The target is the polymerase nucleotidyl transferase domain-containing protein from Candidatus Shapirobacteria.

Target sequence: MSPNNYYQTLRRFADEIGKHGISIQAMYFFGSRAKGDEKQSSDMDVCVVSPDFSGDRVEDLKQLYKLAGHISLFIEPHSFLPEEFDDKYNFLAQEIKRTGIKII

Starting antibody Fv, numbered sequentially along each chain: VH: EVQLVESGGGLVQPGGSLRLSCAASGFFYRSYQRSWVRQAPGKGLEWVASIQPSESDTDYADSVKGRFTISADTSKNTAYLQMNSLRAEDTAVYYCARAYVFWNGFFLWGQGTLVTVSS VL: DIQMTQSPSSLSASVGDRVTITCRASQDISDNLAWYQQKPGKAPKLLIYSADDLLSGVPSRFSGSGSGTDFTLTISSLQPEDFATYYCQQSPIIPPTFGQGTKVEIK

Structure prediction before any mutation:
């Protein structure tokens, strides 16, 4: 079984996002897949931090899911505005900073 | 890699019941819409039923409403279609399929299971 | 219910041909249209979602266009593996409905 190369896939995803006018301030790979257990889950949880998101969670995620489909069925995107990601009371953001792998 | 595998199809008399299962091999934790789509021999595709990730939101085609029940057991990564009061026109290959909640396309399909309703 | 009408019902083409299939919705569905390929004895395979978004792993010779009620699937240079039946489908409006299919045959 070939190993998953999440890094190449996520860099292609970042390029795709940039092509569509969303500048990426940071990108993190996180969750159980970030720990390297390719047998447990197919999903790649990806945090995307951008000031270019609208702030409407549904619309921002819809856009990211559309772009992810060009790259891989297994990308699970999560949108953050910079102020959401820097919010010390945002528990998911804190977990991502603590355990995630910075791609950008 | 995730694969969907249907089971439970077979030959049944009109008025009978069958329960179809759709097991996912591989691992998704998150919220996908689970659906059944059928195809009668030589015919096109017909949506049958969907269940949302909440498992309380279900939708049915008018042709099966009241007779079929879709359900899911997330702990077993399995969806079900209980088919009661079967009719000849229910004869079809039944596919299970998945879509992301935010997408408008079924990106993952099983291989199908044949249901034949005949005397 | 939203009726999805494909045209043509079937066509014959040669390898290398440009093939165009159209799909018309009975009411405005915005860009909420998917295209599928199905070969005999196999499950459908998603090619395009949201009218013009090409799914990962689908060859770039496939493209989609349109919005509202009129949509097009184009195969820019038909290959031997493209002989199949193609379906369009709308999904956010319940019940999700499929076109009747377009069979692409070898000439």
């Amino acid at each position: 079984m070939s190993p998953n190369n999440y890094y190449q896939t996520l860099r292609r995803f970042a390029d795709e996002i940039g092509k569509h006018g969303i500048s990426i301030q940071a990108m993190y790979f996180f969750g159980s897949r970030a720990k390297g257990d390719e047998k447990q889950s197919s999903d790649m949880d990806v945090c995307v931090v951008s000031p270019d998101f609208s702030g409407d969670r549904v619309e921002d995620l819809k856009q990211l899911y559309k772009l992810a489909g060009h790259i891989s069925l297994f990308i699970e995107p999560h949108s953050f505005l910079p102020e959401e990601f820097d919010d010390k009371y945002n528990f998911l953001a804190q977990e991502i900073k603590r355990t995630g792998i910075k791609i950008i | 890699e995730v694969q969907l595998v249907e089971s439970g199809g077979g030959l049944v008399q009109p008025g009978g019941s069958l329960r179809l299962s759709c097991a996912a091999s591989g691992f998704f934790y998150r919220s996908y819409q689970r659906s059944w789509v059928r195809q009668a021999p030589g015919k096109g595709l017909e949506w049958v039923a969907s269940i949302q990730p909440s498992e309380s939101d279900t939708d049915y085609a008018d042709s099966v409403k009241g007779r079929f029940t879709i359900s899911a057991d997330t702990s077993k990564n399995t969806a079900y279609l209980q088919m009661n009061s079967l009719r000849a026109e229910d004869t079809a290959v039944y596919y299970c399929a998945r879509a992301y909640v935010f997408w408008n396309g079924f990106f993952l399909w099983g291989q199908g299971t044949l249901v034949t309703v005949s005397s | 219910d939203i009726q999805m009408t494909q045209s043509p019902s079937s066509l014959s083409a040669s390898v290398g041909d440009r093939v165009t299939i159209t799909c018309r919705a009975s009411q405005d569905i915005s860009d909420n249209l998917a295209w599928y390929q199905q070969k005999p004895g196999k499950a459908p395979k998603l090619l395009i979602y949201s009218a013009d978004d090409l799914l990962s792993g689908v060859p770039s010779r496939f493209s989609g266009s349109g919005s509202g009620t009129d949509f097009t699937l184009t195969i820019s240079s038909l290959q031997p593996e493209d002989f199949a039946t193609y379906y369009c489908q709308q999904s956010p409006i319940i019940p999700p409905t499929f076109g009747q299919g377009t069979k692409v045959e070898i000439k």

All structures and binding outcomes here are computed predictions, not measurements.

The first mutant, heavy-chain F102Q+F107L with light-chain D53R+S56N, is predicted to bind worse than the template, which is the best design so far. In CDR-H3, Phe102 originally rests against target Leu61 and Tyr65, and Phe107 against Leu73. In CDR-L2, Asp53 pairs with target Lys66 and His70, while Ser56 hydrogen-bonds to the backbone of Gly69 and Ile71. The mutant cannot be placed reliably, so lost aromatic packing and charge repulsion near Lys66 are only possible causes.

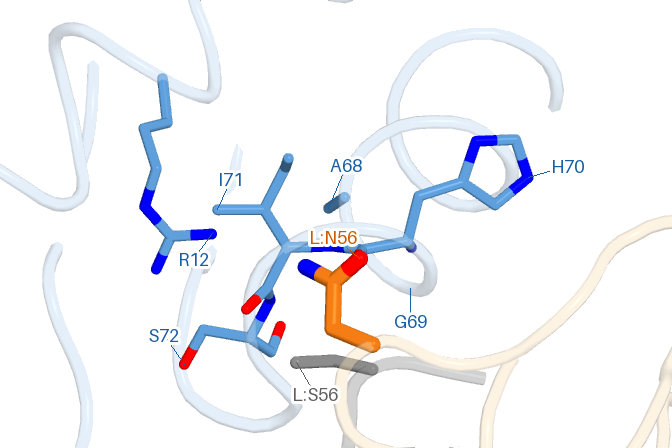
Light-chain S56N, overlaid on the template's pose near target Gly69, His70 and Ile71, with the old side chain gray, the new one orange and the target blue. The close-ups each come from a single predicted structure, whose polar contacts are dashed; a bond that most other predictions lack is treated as absent in the text.

Light-chain S50D, in CDR-L2, is predicted to bind about as well and is not kept. Ser50 only grazes target Lys66. An aspartate could complement that charge, but the mutant's pose is too uncertain to tell.

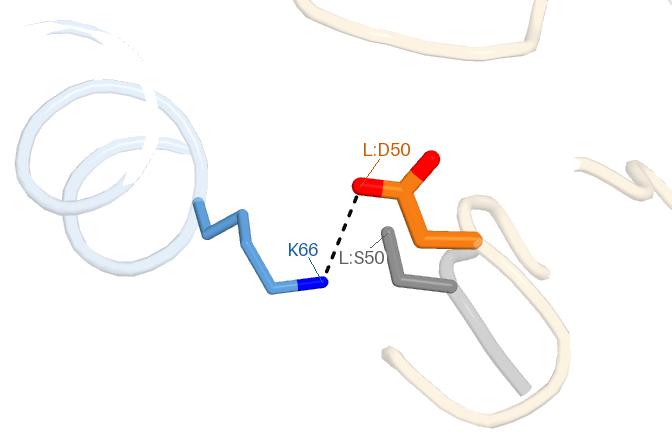
Light-chain S50D beside target Lys66.

Heavy-chain A99L, in CDR-H3, is predicted to bind better and becomes the template. Neither side chain makes lasting contact with the target. Elsewhere, heavy-chain Arg30 gains a salt bridge to target Asp45, and light-chain Asp53 loses its bridge to Lys66. The larger leucine may act indirectly by shaping the loop.

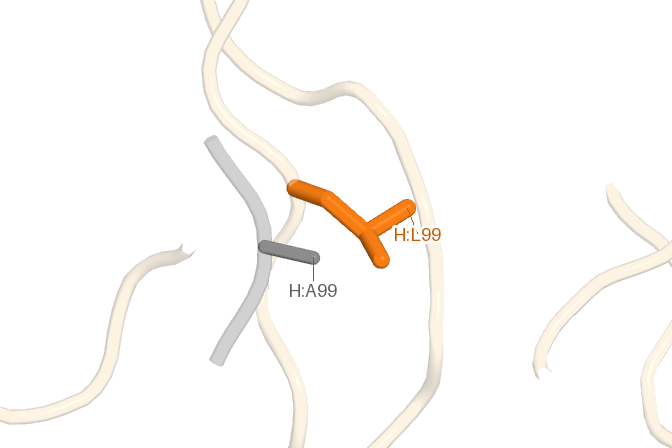
Heavy-chain A99L, with no target residue near enough to draw.

With heavy-chain Y100N, also in CDR-H3, predicted binding improves again, and the mutation stays. Tyr100 lies against target Tyr65, which the smaller asparagine hardly reaches. However, heavy-chain Ser31 now hydrogen-bonds to Tyr65, and light-chain Asp53 recovers its salt bridge to Lys66. Removing the ring may let the neighboring loops settle more closely.

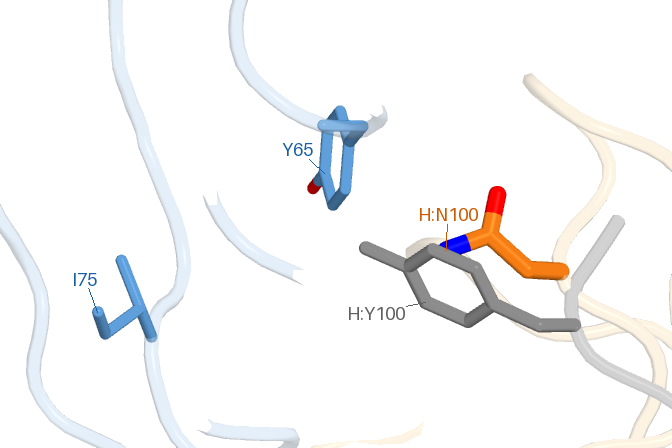
Heavy-chain Y100N near target Tyr65 and Ile75.

Heavy-chain F28S with light-chain L54V leaves predicted binding about level, so the template stands. In CDR-H1, Ser28 replaces the ring's contact with target Asp43 by hydrogen bonds, perhaps an even trade. In CDR-L2, leucine and valine alike only brush target Gly69 and His70.

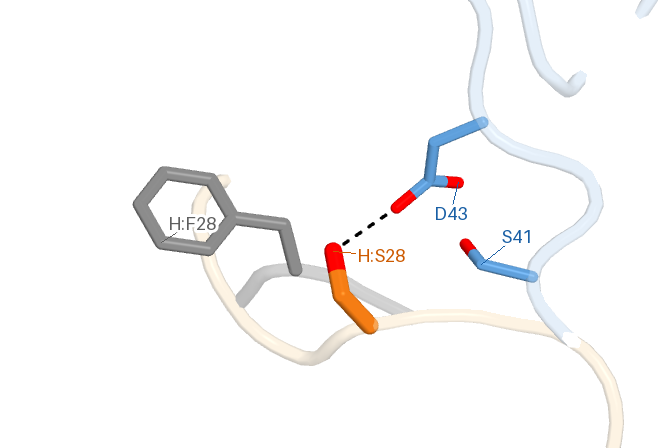
Heavy-chain F28S near target Ser41 and Asp43.

Heavy-chain F102Q with light-chain S56T is predicted to bind worse and is dropped. Phe102 spans target Leu61, Lys62 and Tyr65, whereas glutamine retains only Tyr65. Heavy-chain Ser31 also loses its hydrogen bonds to target Tyr65 and Glu76. Thr56 preserves the serine's backbone bonding and adds contact with target Ser72, so the missing ring is the likelier cause, though it is not tested alone.

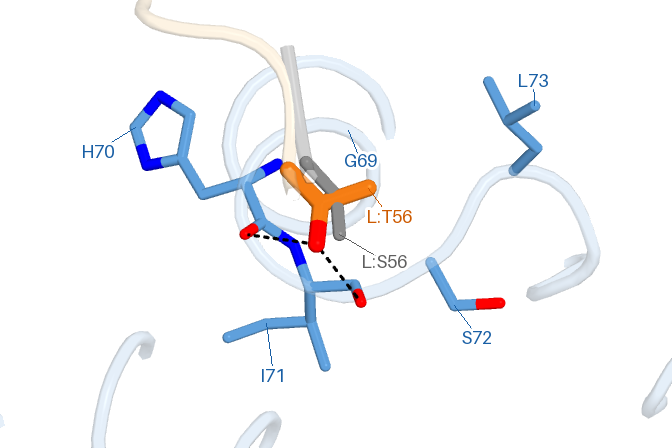
Light-chain S56T along target Gly69 to Leu73.

For heavy-chain S31N, in CDR-H1, the prediction is essentially unchanged, and the template keeps its serine. Asparagine still hydrogen-bonds to target Tyr65 but gives up the packing there and the bond to Glu76, which suggests that these contribute little.

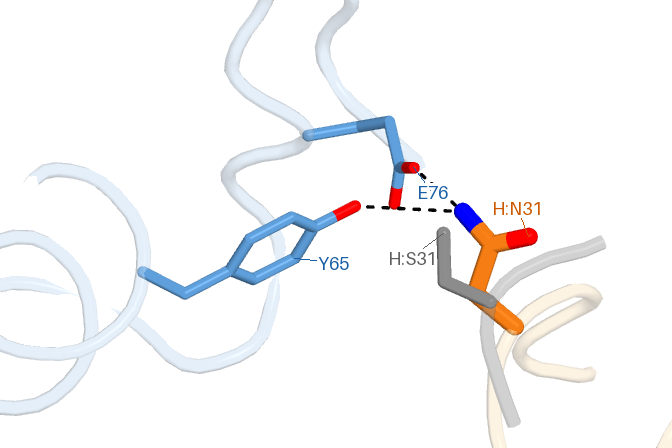
Heavy-chain S31N with target Tyr65 and Glu76.

Heavy-chain W103L with light-chain N32D is predicted to bind better, and both are carried forward. In CDR-H3, Leu103 still sits against target Tyr65 and Lys66, though without the tryptophan's hydrogen bond to the Tyr65 backbone. In CDR-L1, Asp32 forms a salt bridge with target Lys62, where asparagine had no stable partner. Heavy-chain Phe27 also reaches target Ser42, and heavy-chain Tyr29 reaches Asp43 and Phe74. An acid suits this lysine-bearing helix, but the two mutations' effects cannot be separated.

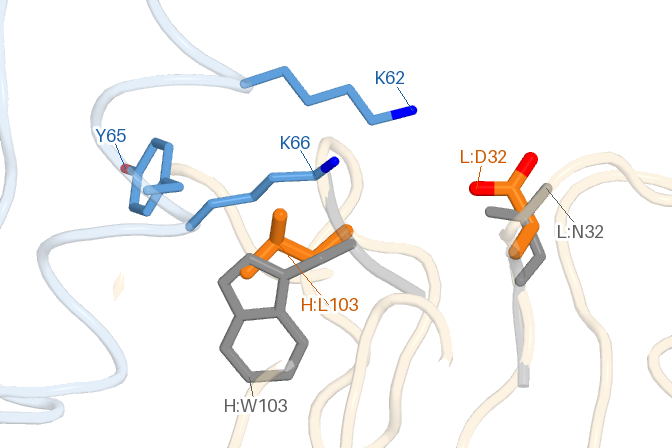
Heavy-chain W103L and light-chain N32D around target Lys62, Tyr65 and Lys66.

Heavy-chain F102Y with light-chain S91G is predicted to bind better and gives the next template. Tyr102 covers the same target residues as phenylalanine: Val58, Leu61, Lys62 and Tyr65. Position 91, in CDR-L3, stays off the target, and heavy-chain Phe27 loses touch with Ser42. These contacts do not explain the gain.

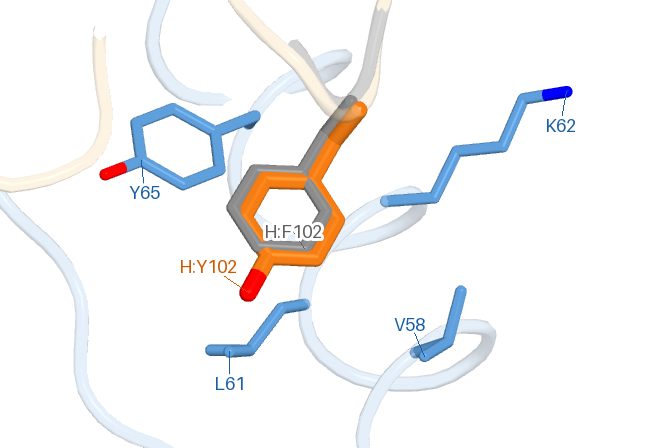
Heavy-chain F102Y against target Val58, Leu61, Lys62 and Tyr65.

Predicted binding is worse for light-chain Y49P+S50T, which is discarded. Framework Tyr49 lies over target Lys66 and Gly69 and hydrogen-bonds to the backbone of Lys66 and His70. Proline does none of this and may also distort the start of CDR-L2. Thr50 meets Lys66 more fully than serine, and other contacts rearrange: heavy-chain Leu103 replaces Tyr102 at target Lys62, and light-chain Asp53 shifts its packing from His70 to Lys66. These gains apparently fail to make up for the tyrosine.

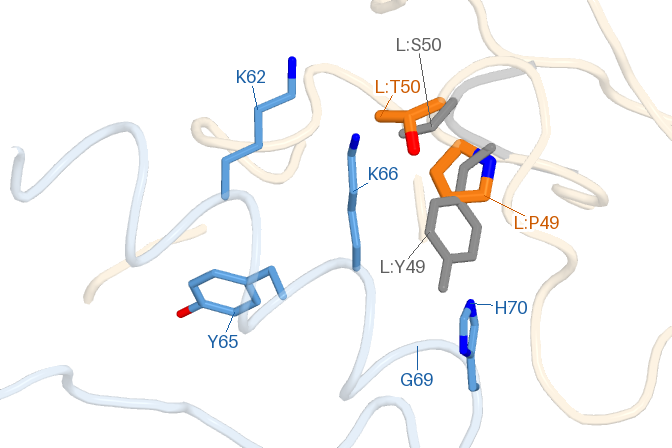
Light-chain Y49P+S50T near target Lys66, Gly69 and His70.

Heavy-chain S31T+Y32K+R34I+F106L is predicted to bind better, and all four enter the template. In CDR-H1, Thr31 gives up the serine's bond to target Tyr65, while Lys32 forms a salt bridge with Glu76, which the tyrosine only skimmed. Position 34 and CDR-H3 position 106 remain clear of the target. Heavy-chain Arg98 gains bridges to target Asp43 and Glu76, and Asn100 closes on Tyr65, while Arg30 loses Asp45 and Phe28 its backbone bond to Asp43. Better charge pairing with this acidic patch plausibly helps, although no single mutation can take the credit.

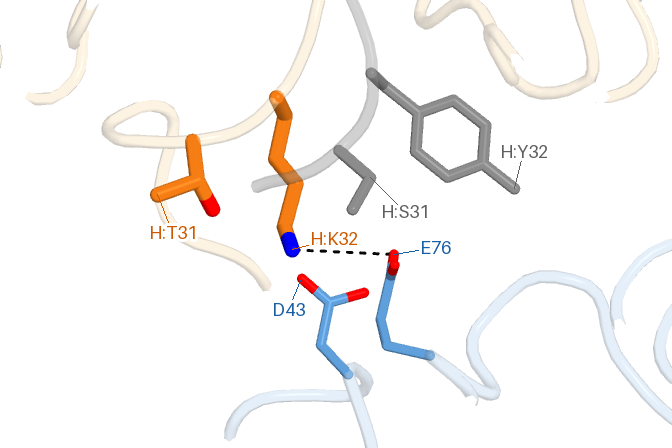
Heavy-chain S31T+Y32K near target Asp43 and Glu76, with the previous binder overlaid on the new pose.

Heavy-chain N100F+Y102F+L103S with light-chain L55G is predicted to bind far worse and is set aside. Phe100 extends beyond target Tyr65 to Gly69 and Leu73, but Phe102 no longer reaches Val58, and Ser103 abandons the leucine's contacts with Tyr65, Lys66 and Leu73. In CDR-L2, Gly55 loses target Leu73 and scarcely meets Gly69. Light-chain Asp31 and Asp32 also lose their salt bridges to target lysines. A ring at 100 and a small polar residue at 103 may together upset the fit along the helix.

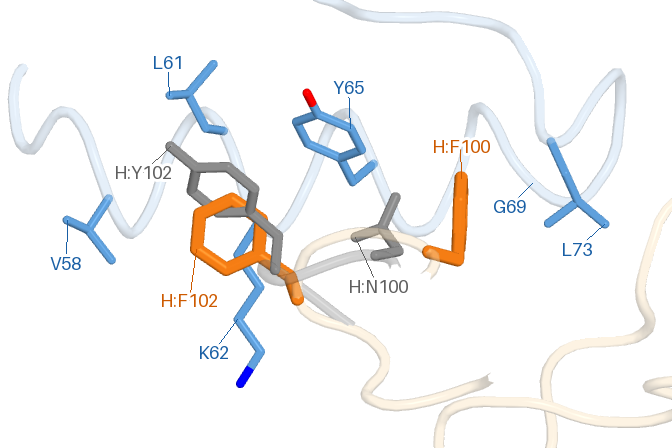
Heavy-chain N100F+Y102F beside target Val58, Leu61, Lys62, Tyr65, Gly69 and Leu73.

Heavy-chain F107I with light-chain Y49F is also predicted to bind far worse, and neither is kept. Ile107 holds target Leu73 but loses Phe74. Phe49 still covers target Lys66 and Gly69, but lacks the hydroxyl for the backbone hydrogen bonds. Heavy-chain Gly26 loses target Ser42, heavy-chain Leu103 loses Leu73, and light-chain Asp31 loses Lys62. Either mutation could be responsible, though both Tyr49 replacements remove the same bonds, hinting that the hydroxyl matters.

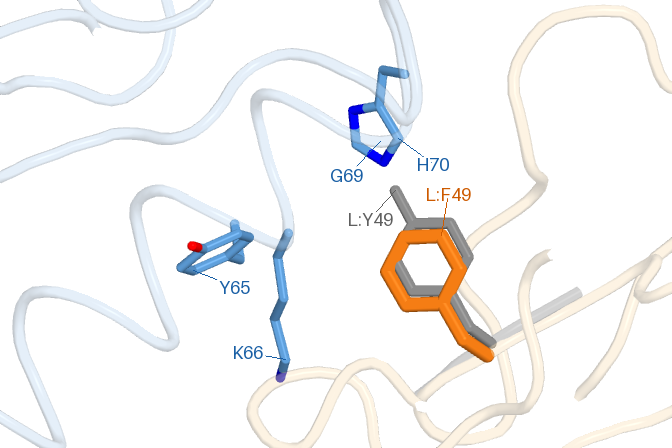
Light-chain Y49F near target Tyr65, Lys66, Gly69 and His70.

Heavy-chain F28S on its own is predicted to bind about the same and is not adopted. Phe28 now leans on target Ser41, and serine makes no persistent contact. As before, the ring appears dispensable.

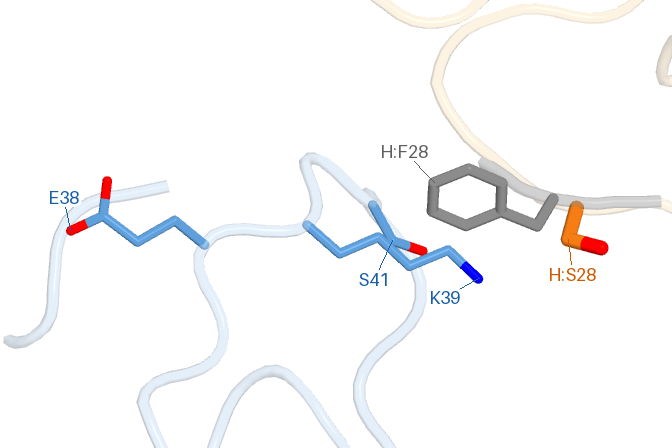
Heavy-chain F28S near target Glu38, Lys39 and Ser41.

Light-chain L55A makes little difference to predicted binding, so leucine stays. Alanine has only faint contact with target Gly69 and Leu73, while heavy-chain Leu103 slips off Leu73 and light-chain Ser56 off His70. This tolerance suggests that lost bulk at 55 does not by itself explain the earlier drop in the mutant containing L55G.

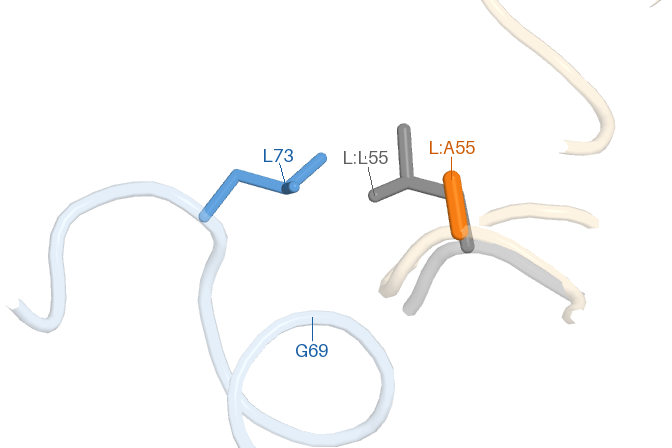
Light-chain L55A beside target Gly69 and Leu73.

The best design combines heavy-chain S31T+Y32K+R34I+A99L+Y100N+F102Y+W103L+F106L with light-chain N32D+S91G. It is predicted to bind far better than the start, with a confidently modelled interface.

Final sequence: VH: EVQLVESGGGLVQPGGSLRLSCAASGFFYRTKQISWVRQAPGKGLEWVASIQPSESDTDYADSVKGRFTISADTSKNTAYLQMNSLRAEDTAVYYCARLNVYLNGLFLWGQGTLVTVSS VL: DIQMTQSPSSLSASVGDRVTITCRASQDISDDLAWYQQKPGKAPKLLIYSADDLLSGVPSRFSGSGSGTDFTLTISSLQPEDFATYYCQQGPIIPPTFGQGTKVEIK

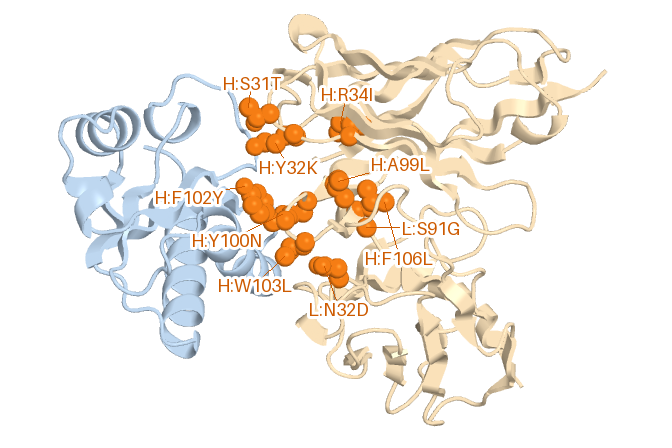
The final complex, with the target pale blue, the binder pale orange and side chains that differ from the start as orange spheres.

The predictions favor a binder that covers the target helix around Tyr65 and matches the charges on either side. That means an aromatic ring at heavy-chain 102 over target Val58, Leu61, Lys62 and Tyr65, a hydrophobic side chain such as leucine at 103, and a small residue such as asparagine at 100. Heavy-chain Phe107 covers target Leu73 and Phe74, and leucine at heavy-chain 99 seems to help indirectly.

Light-chain Asp31 and Asp32 suit target Lys62 and Lys66, while heavy-chain Lys32 and Arg98 suit the acidic patch of Asp43 and Glu76. The target backbone from Lys66 to Ile71 takes hydrogen bonds from light-chain Tyr49 and Ser56, with Asp53 engaging the His70 side chain.

Heavy-chain 28 and 31 and light-chain 54 and 55 tolerate some change. The changes to avoid, all judged from combined mutants, are replacing light-chain Tyr49, putting arginine at light-chain 53, removing the ring at heavy-chain 102 or 107, and restoring a ring at heavy-chain 100 while shrinking 103 to serine.